# Side chains at the interface of a minibinder and a DUF4332 protein

The target was a bacterial DUF4332 domain-containing protein, possibly a single domain of it.

Target sequence: MSGGDQGHPREWNDLPQSFRQERIDLEKAGIRCWEALRDLDDLQLSRLVRGGRSSPRNLNRLRGIATLVCELDLAPQDAALLMHAGIASRRALADCTPEQLVRQTGRLQRSLGIARPGSVDLPMAKAWIQQARQLRN

Starting binder sequence: SFRDKLAKLSDADRAKVLDKLNRRLAKFMAESPPQAGAAKPLAGTTAEDVFENLGFDPAVIERVLAE

Predicted structure:
């Protein structure tokens, strides 16, 4: 967690409300930024579950969101949208076509009547997929 | 929040809303096979989880109850 204030990752101002209990437990453990959440290992995760009221399922989802936020510089709500559409890793995103991504996210939103913070359109999908495909060689 | 809106419903209406929305989510997941390289991060996900994370159209509860 050294030096995390000045760039990416950033401290969260809020986590999605489904993670309220996890936020409490993470903050008690000194985990307050997206980078630290991405780097949460399984031993720390287990301790949070055993020592608090966090669910292992929600902590795993939070790690997935944090990974997308950090690796792709996504807003947390965009990372959560991808995760719920079935795309919870950089590799999974890299394997999509832009058309598949637009279709998949649009189907989720229409099926459930989800409010629209912004539709994923084709240019946005292309940009995210290009970024995901830029693997470190 | 979606949870707050559900709390205002009768137990019967709340169960109906959750059942219908969870069936829609299950249908979406069945029609959208796992992405290559994706973990199965969605095991146990409920519609409540999705709405709490992504937001919801405030009218969705009434639309579901009317159906």

Every structure described here, and every gain, loss or lack of change, was estimated by computation rather than measured.

## Helices 2 and 4 of the binder and the loop after helix 2

We began with S32A, and the design ranked about the same as the parent sequence. Ser32, in a binder loop, had made a hydrogen bond to the target's Gln104. Alanine has no hydroxyl, and it only grazed Gln104 and Arg107, while the binder's Val50 gained contact with the target's Ile114. That hydrogen bond seemed dispensable, and the parent sequence stayed.

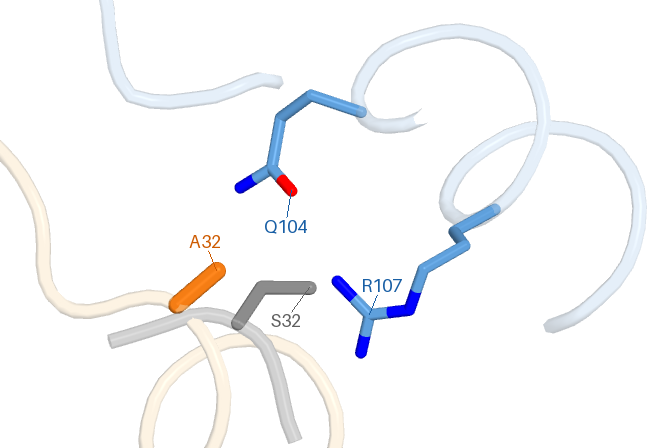
S32A beside the target's Gln104 and Arg107, with the old side chain in gray, the new one in orange and target residues in blue. Throughout, dashed lines are the polar contacts of just the one model drawn; the description keeps to bonds found in a majority of the models.

With F28N, predicted binding was weaker. Phe28, on binder helix 2, had rested against the target's Ala85, Arg107 and Leu108, and asparagine reached only Leu108. A small polar amide is probably a poor replacement for a ring that covers so much nonpolar surface, so phenylalanine remained.

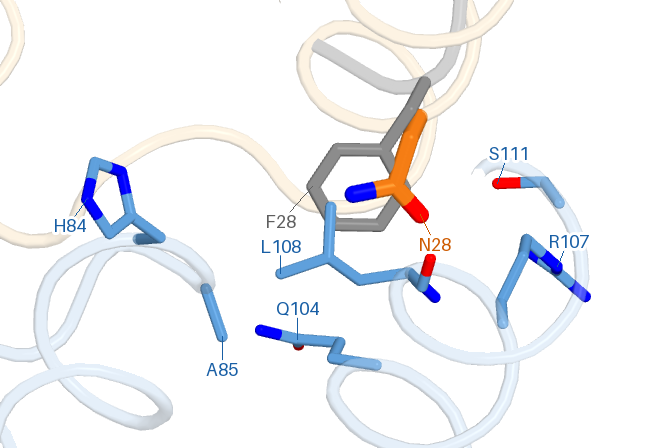
F28N near the target's Ala85, Arg107 and Leu108.

On helix 4, L54Y ranked worse. The binder's Leu54 had nestled among the target's Ala80, Leu81, His84 and Ile114. Tyrosine lost His84, and the backbone hydrogen bond from binder Asp57 to target Gly113 also disappeared. The longer, rigid side chain may have fitted this site less well, and it was not kept.

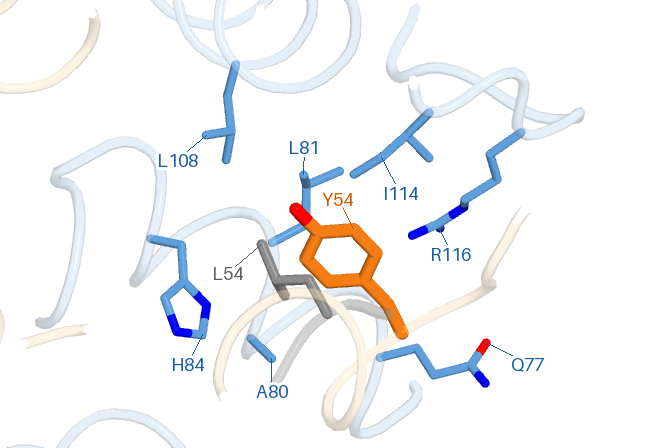
L54Y among the target's Ala80, Leu81, His84 and Ile114.

F28W gave a large predicted loss and was dropped. The complex could not be modelled reliably, so there were no new contacts to compare with those of the binder's Phe28. Tryptophan is aromatic too, but its double ring may have been too much for the space by the target's Ala85, Arg107 and Leu108.

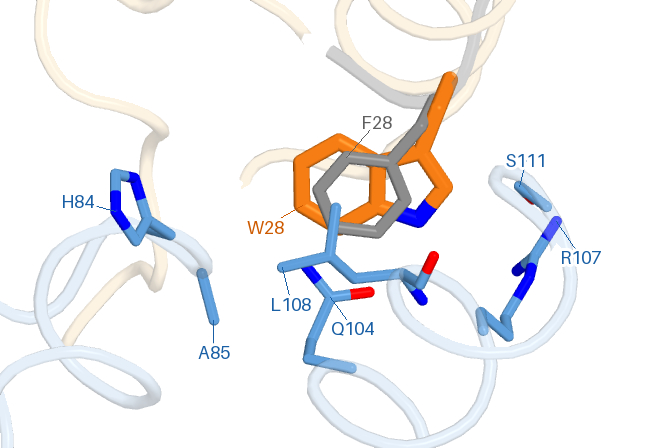
F28W with the target's Ala85, Arg107 and Leu108.

Q35L was predicted to be harmless. In the loop after helix 2, the binder's Gln35 had touched the target's Ala92, whereas leucine lay against Gly86 and Ile87. A nonpolar side chain thus traded one contact surface for another without evident benefit, and the parent sequence stood.

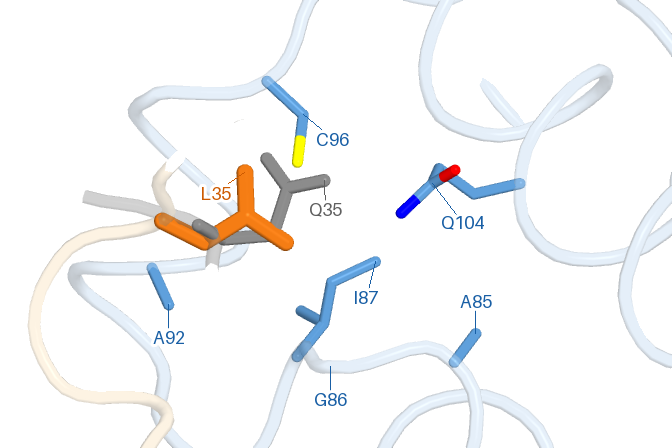
Q35L near the target's Gly86, Ile87 and Ala92.

## Helix 3 and the loops flanking helix 4

Next came G44A, which was inferior by the score. The binder's Gly44, just after helix 3, had only brushed the target's Arg57 and Arg61. Alanine made firmer contact with Arg57, and binder Arg24, Val60 and Arg63 found new contacts around target Ser111 and Gly113. However, binder Leu54 lost target Ile114, and binder Asp57 lost its backbone bond to Gly113. The new contacts apparently did not compensate.

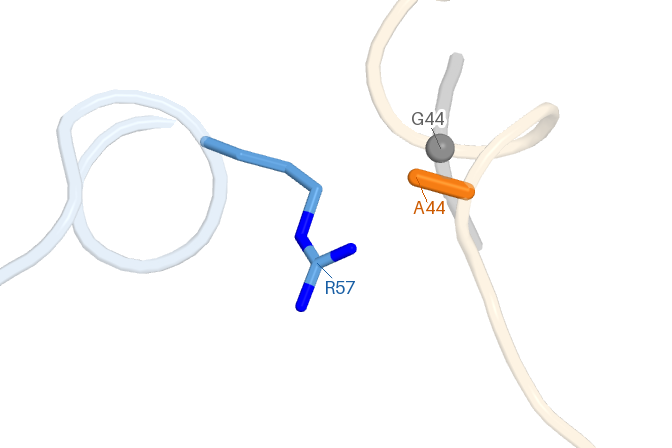
G44A beside the target's Arg57.

G44S also ranked worse. Serine hardly reached the target's Arg57, and the binder's Leu42 lost contact with the target's His84. Both small side chains had therefore disturbed contacts elsewhere. Glycine can adopt backbone angles that other residues find costly, which this loop may have needed, and Gly44 stayed.

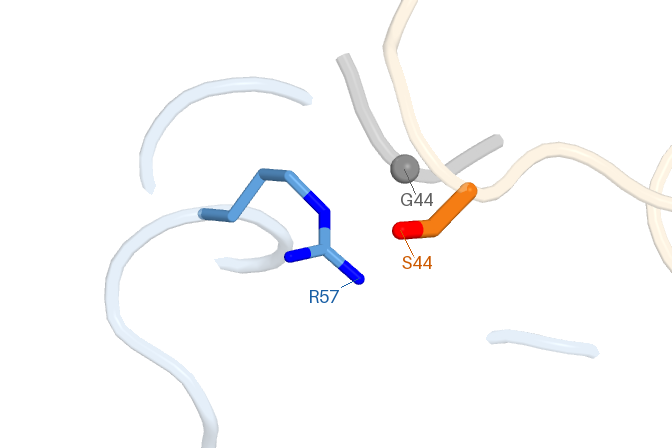
G44S beside the target's Arg57.

With F56I, predicted binding was much weaker. The binder's Phe56, in the loop after helix 4, had made only glancing contact with the target's Gly113, Ile114 and Ala115, yet the isoleucine design had no dependable placement on the target. Such light contacts did not explain the size of the loss, and the edit was set aside.

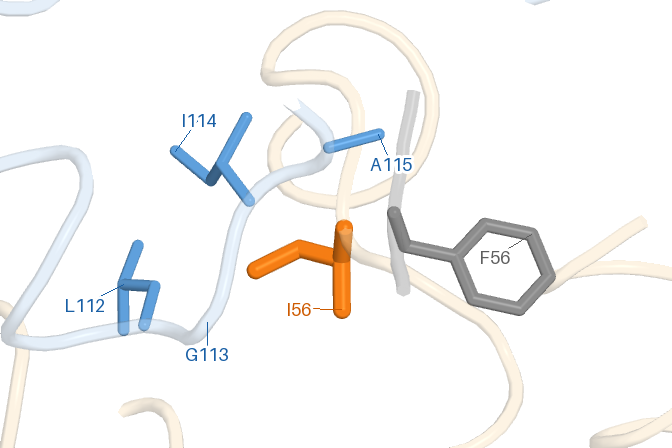
F56I, laid onto the earlier design's pose, near the target's Gly113, Ile114 and Ala115.

G37P was predicted to be very harmful and was discarded. Gly37, in binder helix 3, had no consistent contact with the target, and with proline the arrangement of the complex became uncertain. Proline restricts the backbone and lacks an amide hydrogen, so it may have distorted the stretch that positions the binder's Leu42.

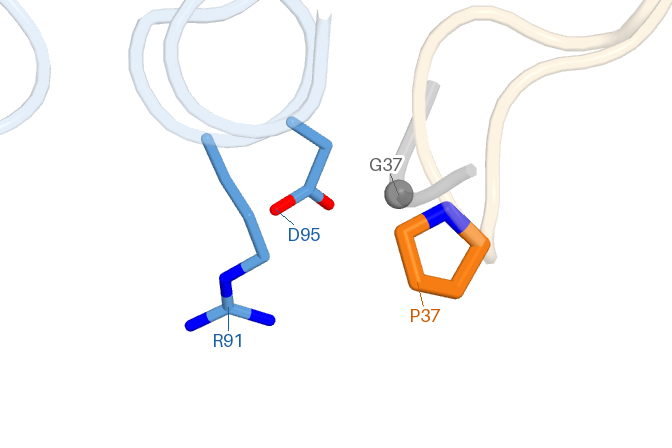
G37P, laid onto the earlier design's pose, with the target's Arg91 and Asp95.

## Helix 4 and the loop beyond it

L54F produced a predicted loss. Phenylalanine kept all of leucine's target partners, added Arg116 and Pro117, and formed a backbone hydrogen bond with Arg116. The binder's Val60 also reached target Gly113. But binder Thr45 and Asn53 lost their hydrogen bonds to target Arg61 and Ser18, and binder Val50 left target His84. The ring's wider reach seemed to come at its neighbours' expense, so leucine remained.

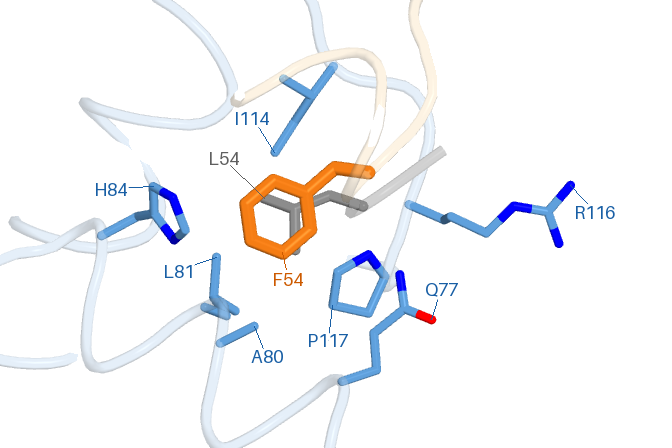
L54F among the target's Ala80, Leu81, His84, Ile114, Arg116 and Pro117.

One residue back, N53D ranked better. The binder's Asn53 had hydrogen-bonded to the target's Ser18 and His84 and touched Phe19. Aspartate kept the bond to His84, lay against that residue, and formed a salt bridge with the target's Arg61. Binder Thr45 gave up its hydrogen bond to Arg61, while the backbone of binder Leu54 gained one to target Gln77.

Notice that aspartate has nearly the shape of asparagine. It probably helped by bringing a negative charge to the arginine without adding bulk. This design became the parent sequence.

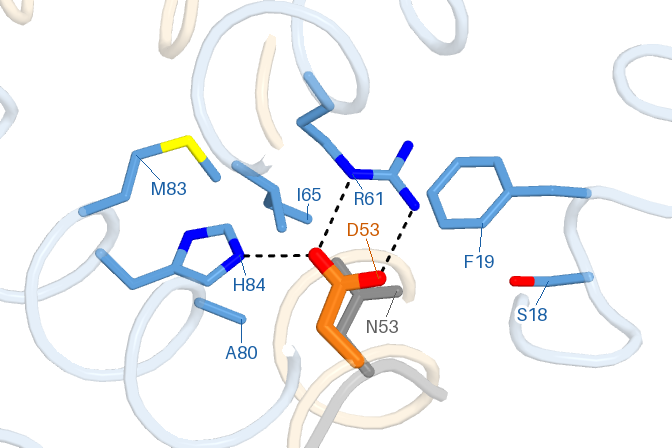
N53D among the target's Ser18, Phe19, Arg61 and His84.

D57E left predicted binding essentially unchanged. The binder's Asp57 had touched the target's Gly113 and shared a backbone hydrogen bond with it. Glutamate preserved both and also reached Ala115. A bond between backbones need not depend on side-chain length, which may explain the tie. The edit was not carried forward.

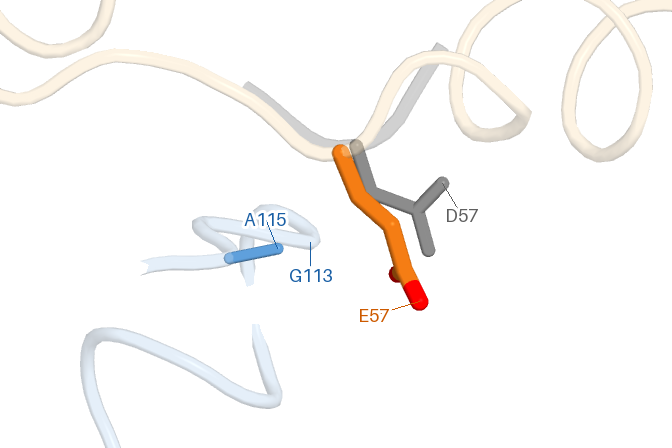
D57E beside the target's Gly113 and Ala115.

## Helices 2 and 3

Back on helix 2, F28V was inferior by the score. Valine still met the target's Arg107 and Leu108, but lost Ala85, as asparagine had. Being nonpolar was evidently not enough. With smaller and larger replacements all ranking lower, the binder's Phe28 appeared well sized for this surface, and it stayed.

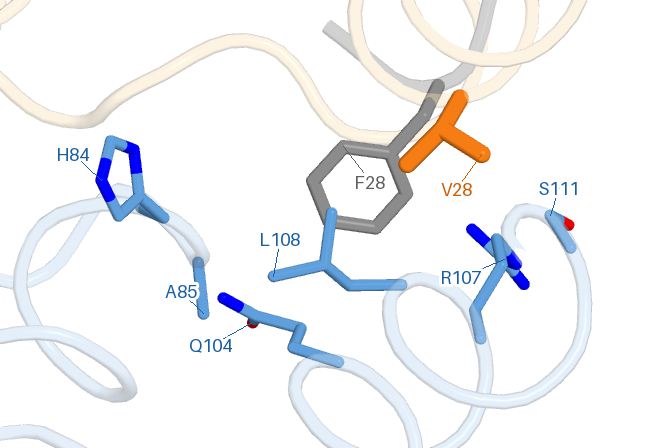
F28V near the target's Ala85, Arg107 and Leu108.

L21W weakened predicted binding. The binder's Leu21 had scarcely reached the target's Leu112, and tryptophan closed that gap. Binder Val60 gained contact with target Gly113, but binder Asp57 lost its backbone bond there. The large ring may have displaced neighbouring parts of the interface, and it was not retained.

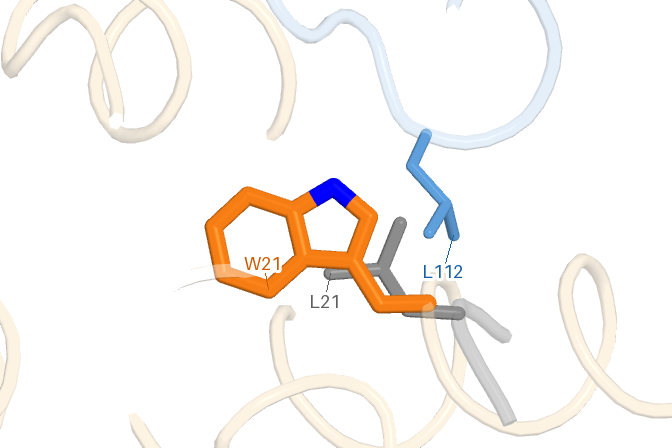
L21W beside the target's Leu112.

P41A brought a predicted gain. The binder's Pro41, in helix 3, had leaned on the target's Gly64. Alanine instead touched the target's Met83 and made a backbone hydrogen bond with Arg61, while binder Gln35 lost contact with target Ala92. Removing the proline ring frees an amide hydrogen and relaxes the backbone, which may have let this short helix settle more closely. The parent sequence now carried N53D+P41A.

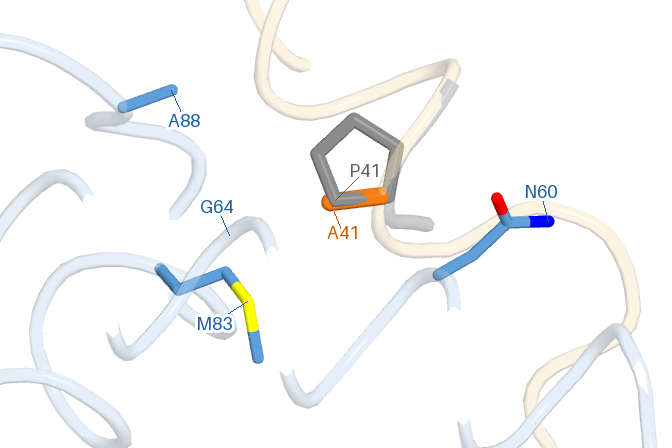
P41A near the target's Gly64 and Met83.

## Around the target's His84, Gly86 and Ile114

On this new parent sequence, L54F ranked worse. Phenylalanine kept the target's Ala80, Leu81 and His84 but exchanged Ile114 for Leu108. Binder Gln35 regained target Ala92, while binder Ala41 lost its backbone bond to target Arg61. Each aromatic design at position 54 had cost a hydrogen bond elsewhere, suggesting that a ring shifted the binder's seating. Leucine stayed.

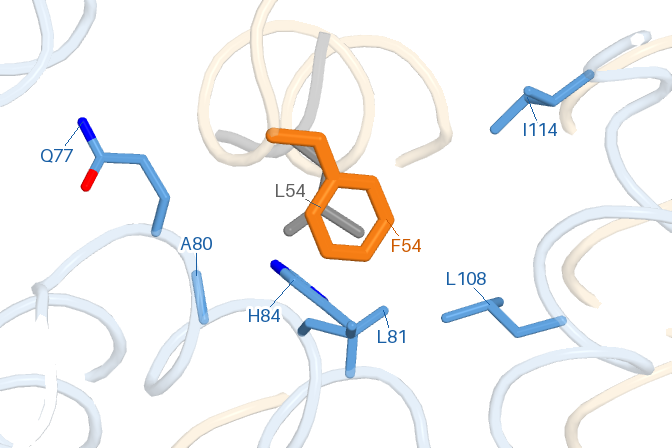
L54F among the target's Ala80, Leu81, His84, Leu108 and Ile114.

F56S was neutral by the score and was not adopted. Serine, like the binder's Phe56, only skimmed the target's Ile114. Binder Arg63 gained a hydrogen bond to the backbone of target Gly113, and binder Leu54 lost target His84. So the ring was not essential here. The earlier loss with isoleucine might have reflected its branching next to the backbone, although the parent sequences also differed.

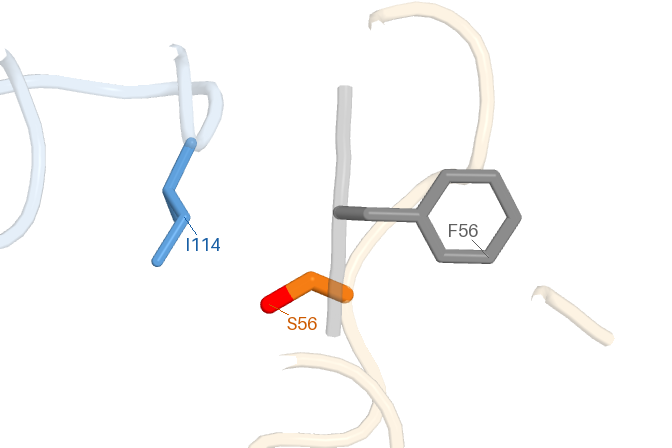
F56S beside the target's Ile114.

Q35E made no appreciable difference to the ranking. By now the binder's Gln35 was hydrogen-bonded to the backbone of the target's Gly86 and Ala88. Glutamate kept both bonds and touched Ala92, and binder Asp53 regained close contact with target His84. The new charge formed no salt bridge, which may be why it added nothing. Glutamine remained.

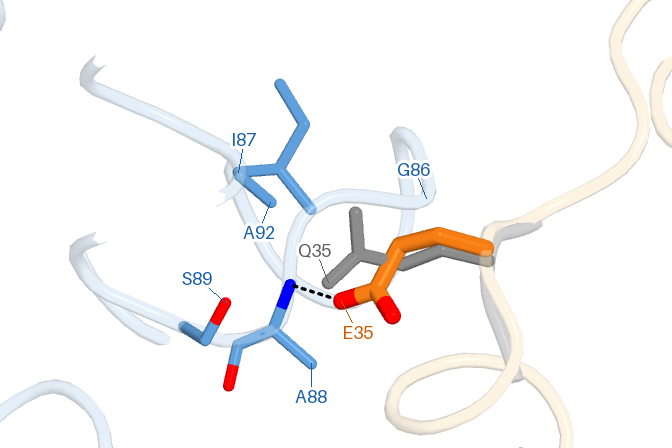
Q35E near the target's Gly86, Ala88 and Ala92.

V50W was predicted to be harmless. The binder's Val50, on helix 4, had sat against the target's His84, Leu112 and Ile114, and tryptophan exchanged Ile114 for Leu108. Binder Thr45 and Asp53 gained contact with target Arg57 and His84, respectively, but binder Phe28 lost target Ala85. Gains and losses seemed to cancel, and the parent sequence was unchanged.

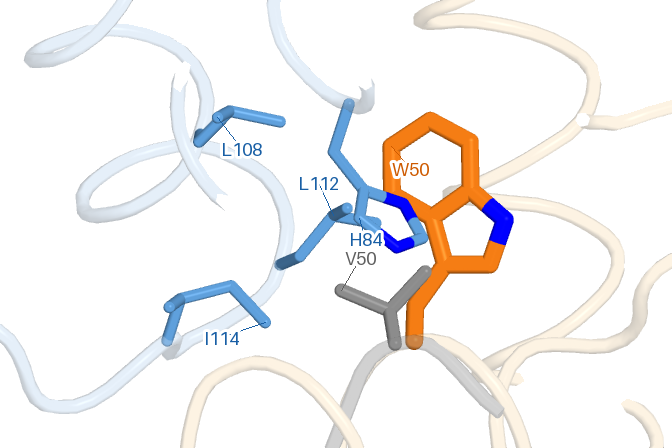
V50W among the target's His84, Leu108, Leu112 and Ile114.

## What the target wants from a binder

The best design overall was N53D+P41A. It ranked far better than the starting binder, and its interface was predicted with confidence.

Final binder sequence: SFRDKLAKLSDADRAKVLDKLNRRLAKFMAESPPQAGAAKALAGTTAEDVFEDLGFDPAVIERVLAE

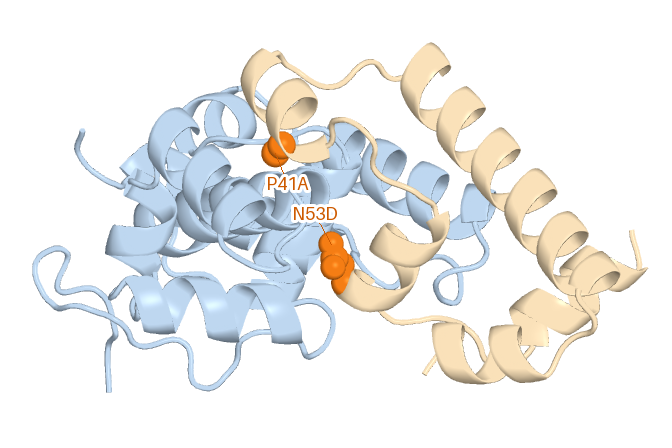
The whole final complex, with the target in pale blue, the binder in pale orange and the side chains changed by N53D+P41A as orange spheres.

The predictions favored a nonpolar core with closely fitted side chains. The binder needed phenylalanine at 28, against the target's Ala85, Arg107 and Leu108, and did best with leucine at 54, among the target's Ala80, Leu81, His84 and Ile114. Binder Leu25, Leu42, Val50 and Phe51 extended this core across target Met83, His84, Leu112 and Ile114, although of these only Val50 was edited.

Beside the core, the predictions favored negative charge facing the target's arginines. Binder Asp53 paired with target Arg61, alongside binder Asp49, which bridged Arg57 and Arg61. Binder Glu31 paired with target Arg107. Alanine was preferred to proline at binder position 41, where the backbone bonded to target Arg61, and glycine was preferred at 44. Binder positions 32, 35, 50 and 57 tolerated the edits tried, without gain.

The predictions argued against tryptophan at binder positions 21 and 28, smaller residues at 28, aromatic rings at 54, proline at 37 and isoleucine at 56. Added bulk often made new contacts while breaking others, and the favored edits instead supplied a well-placed charge and a less constrained backbone.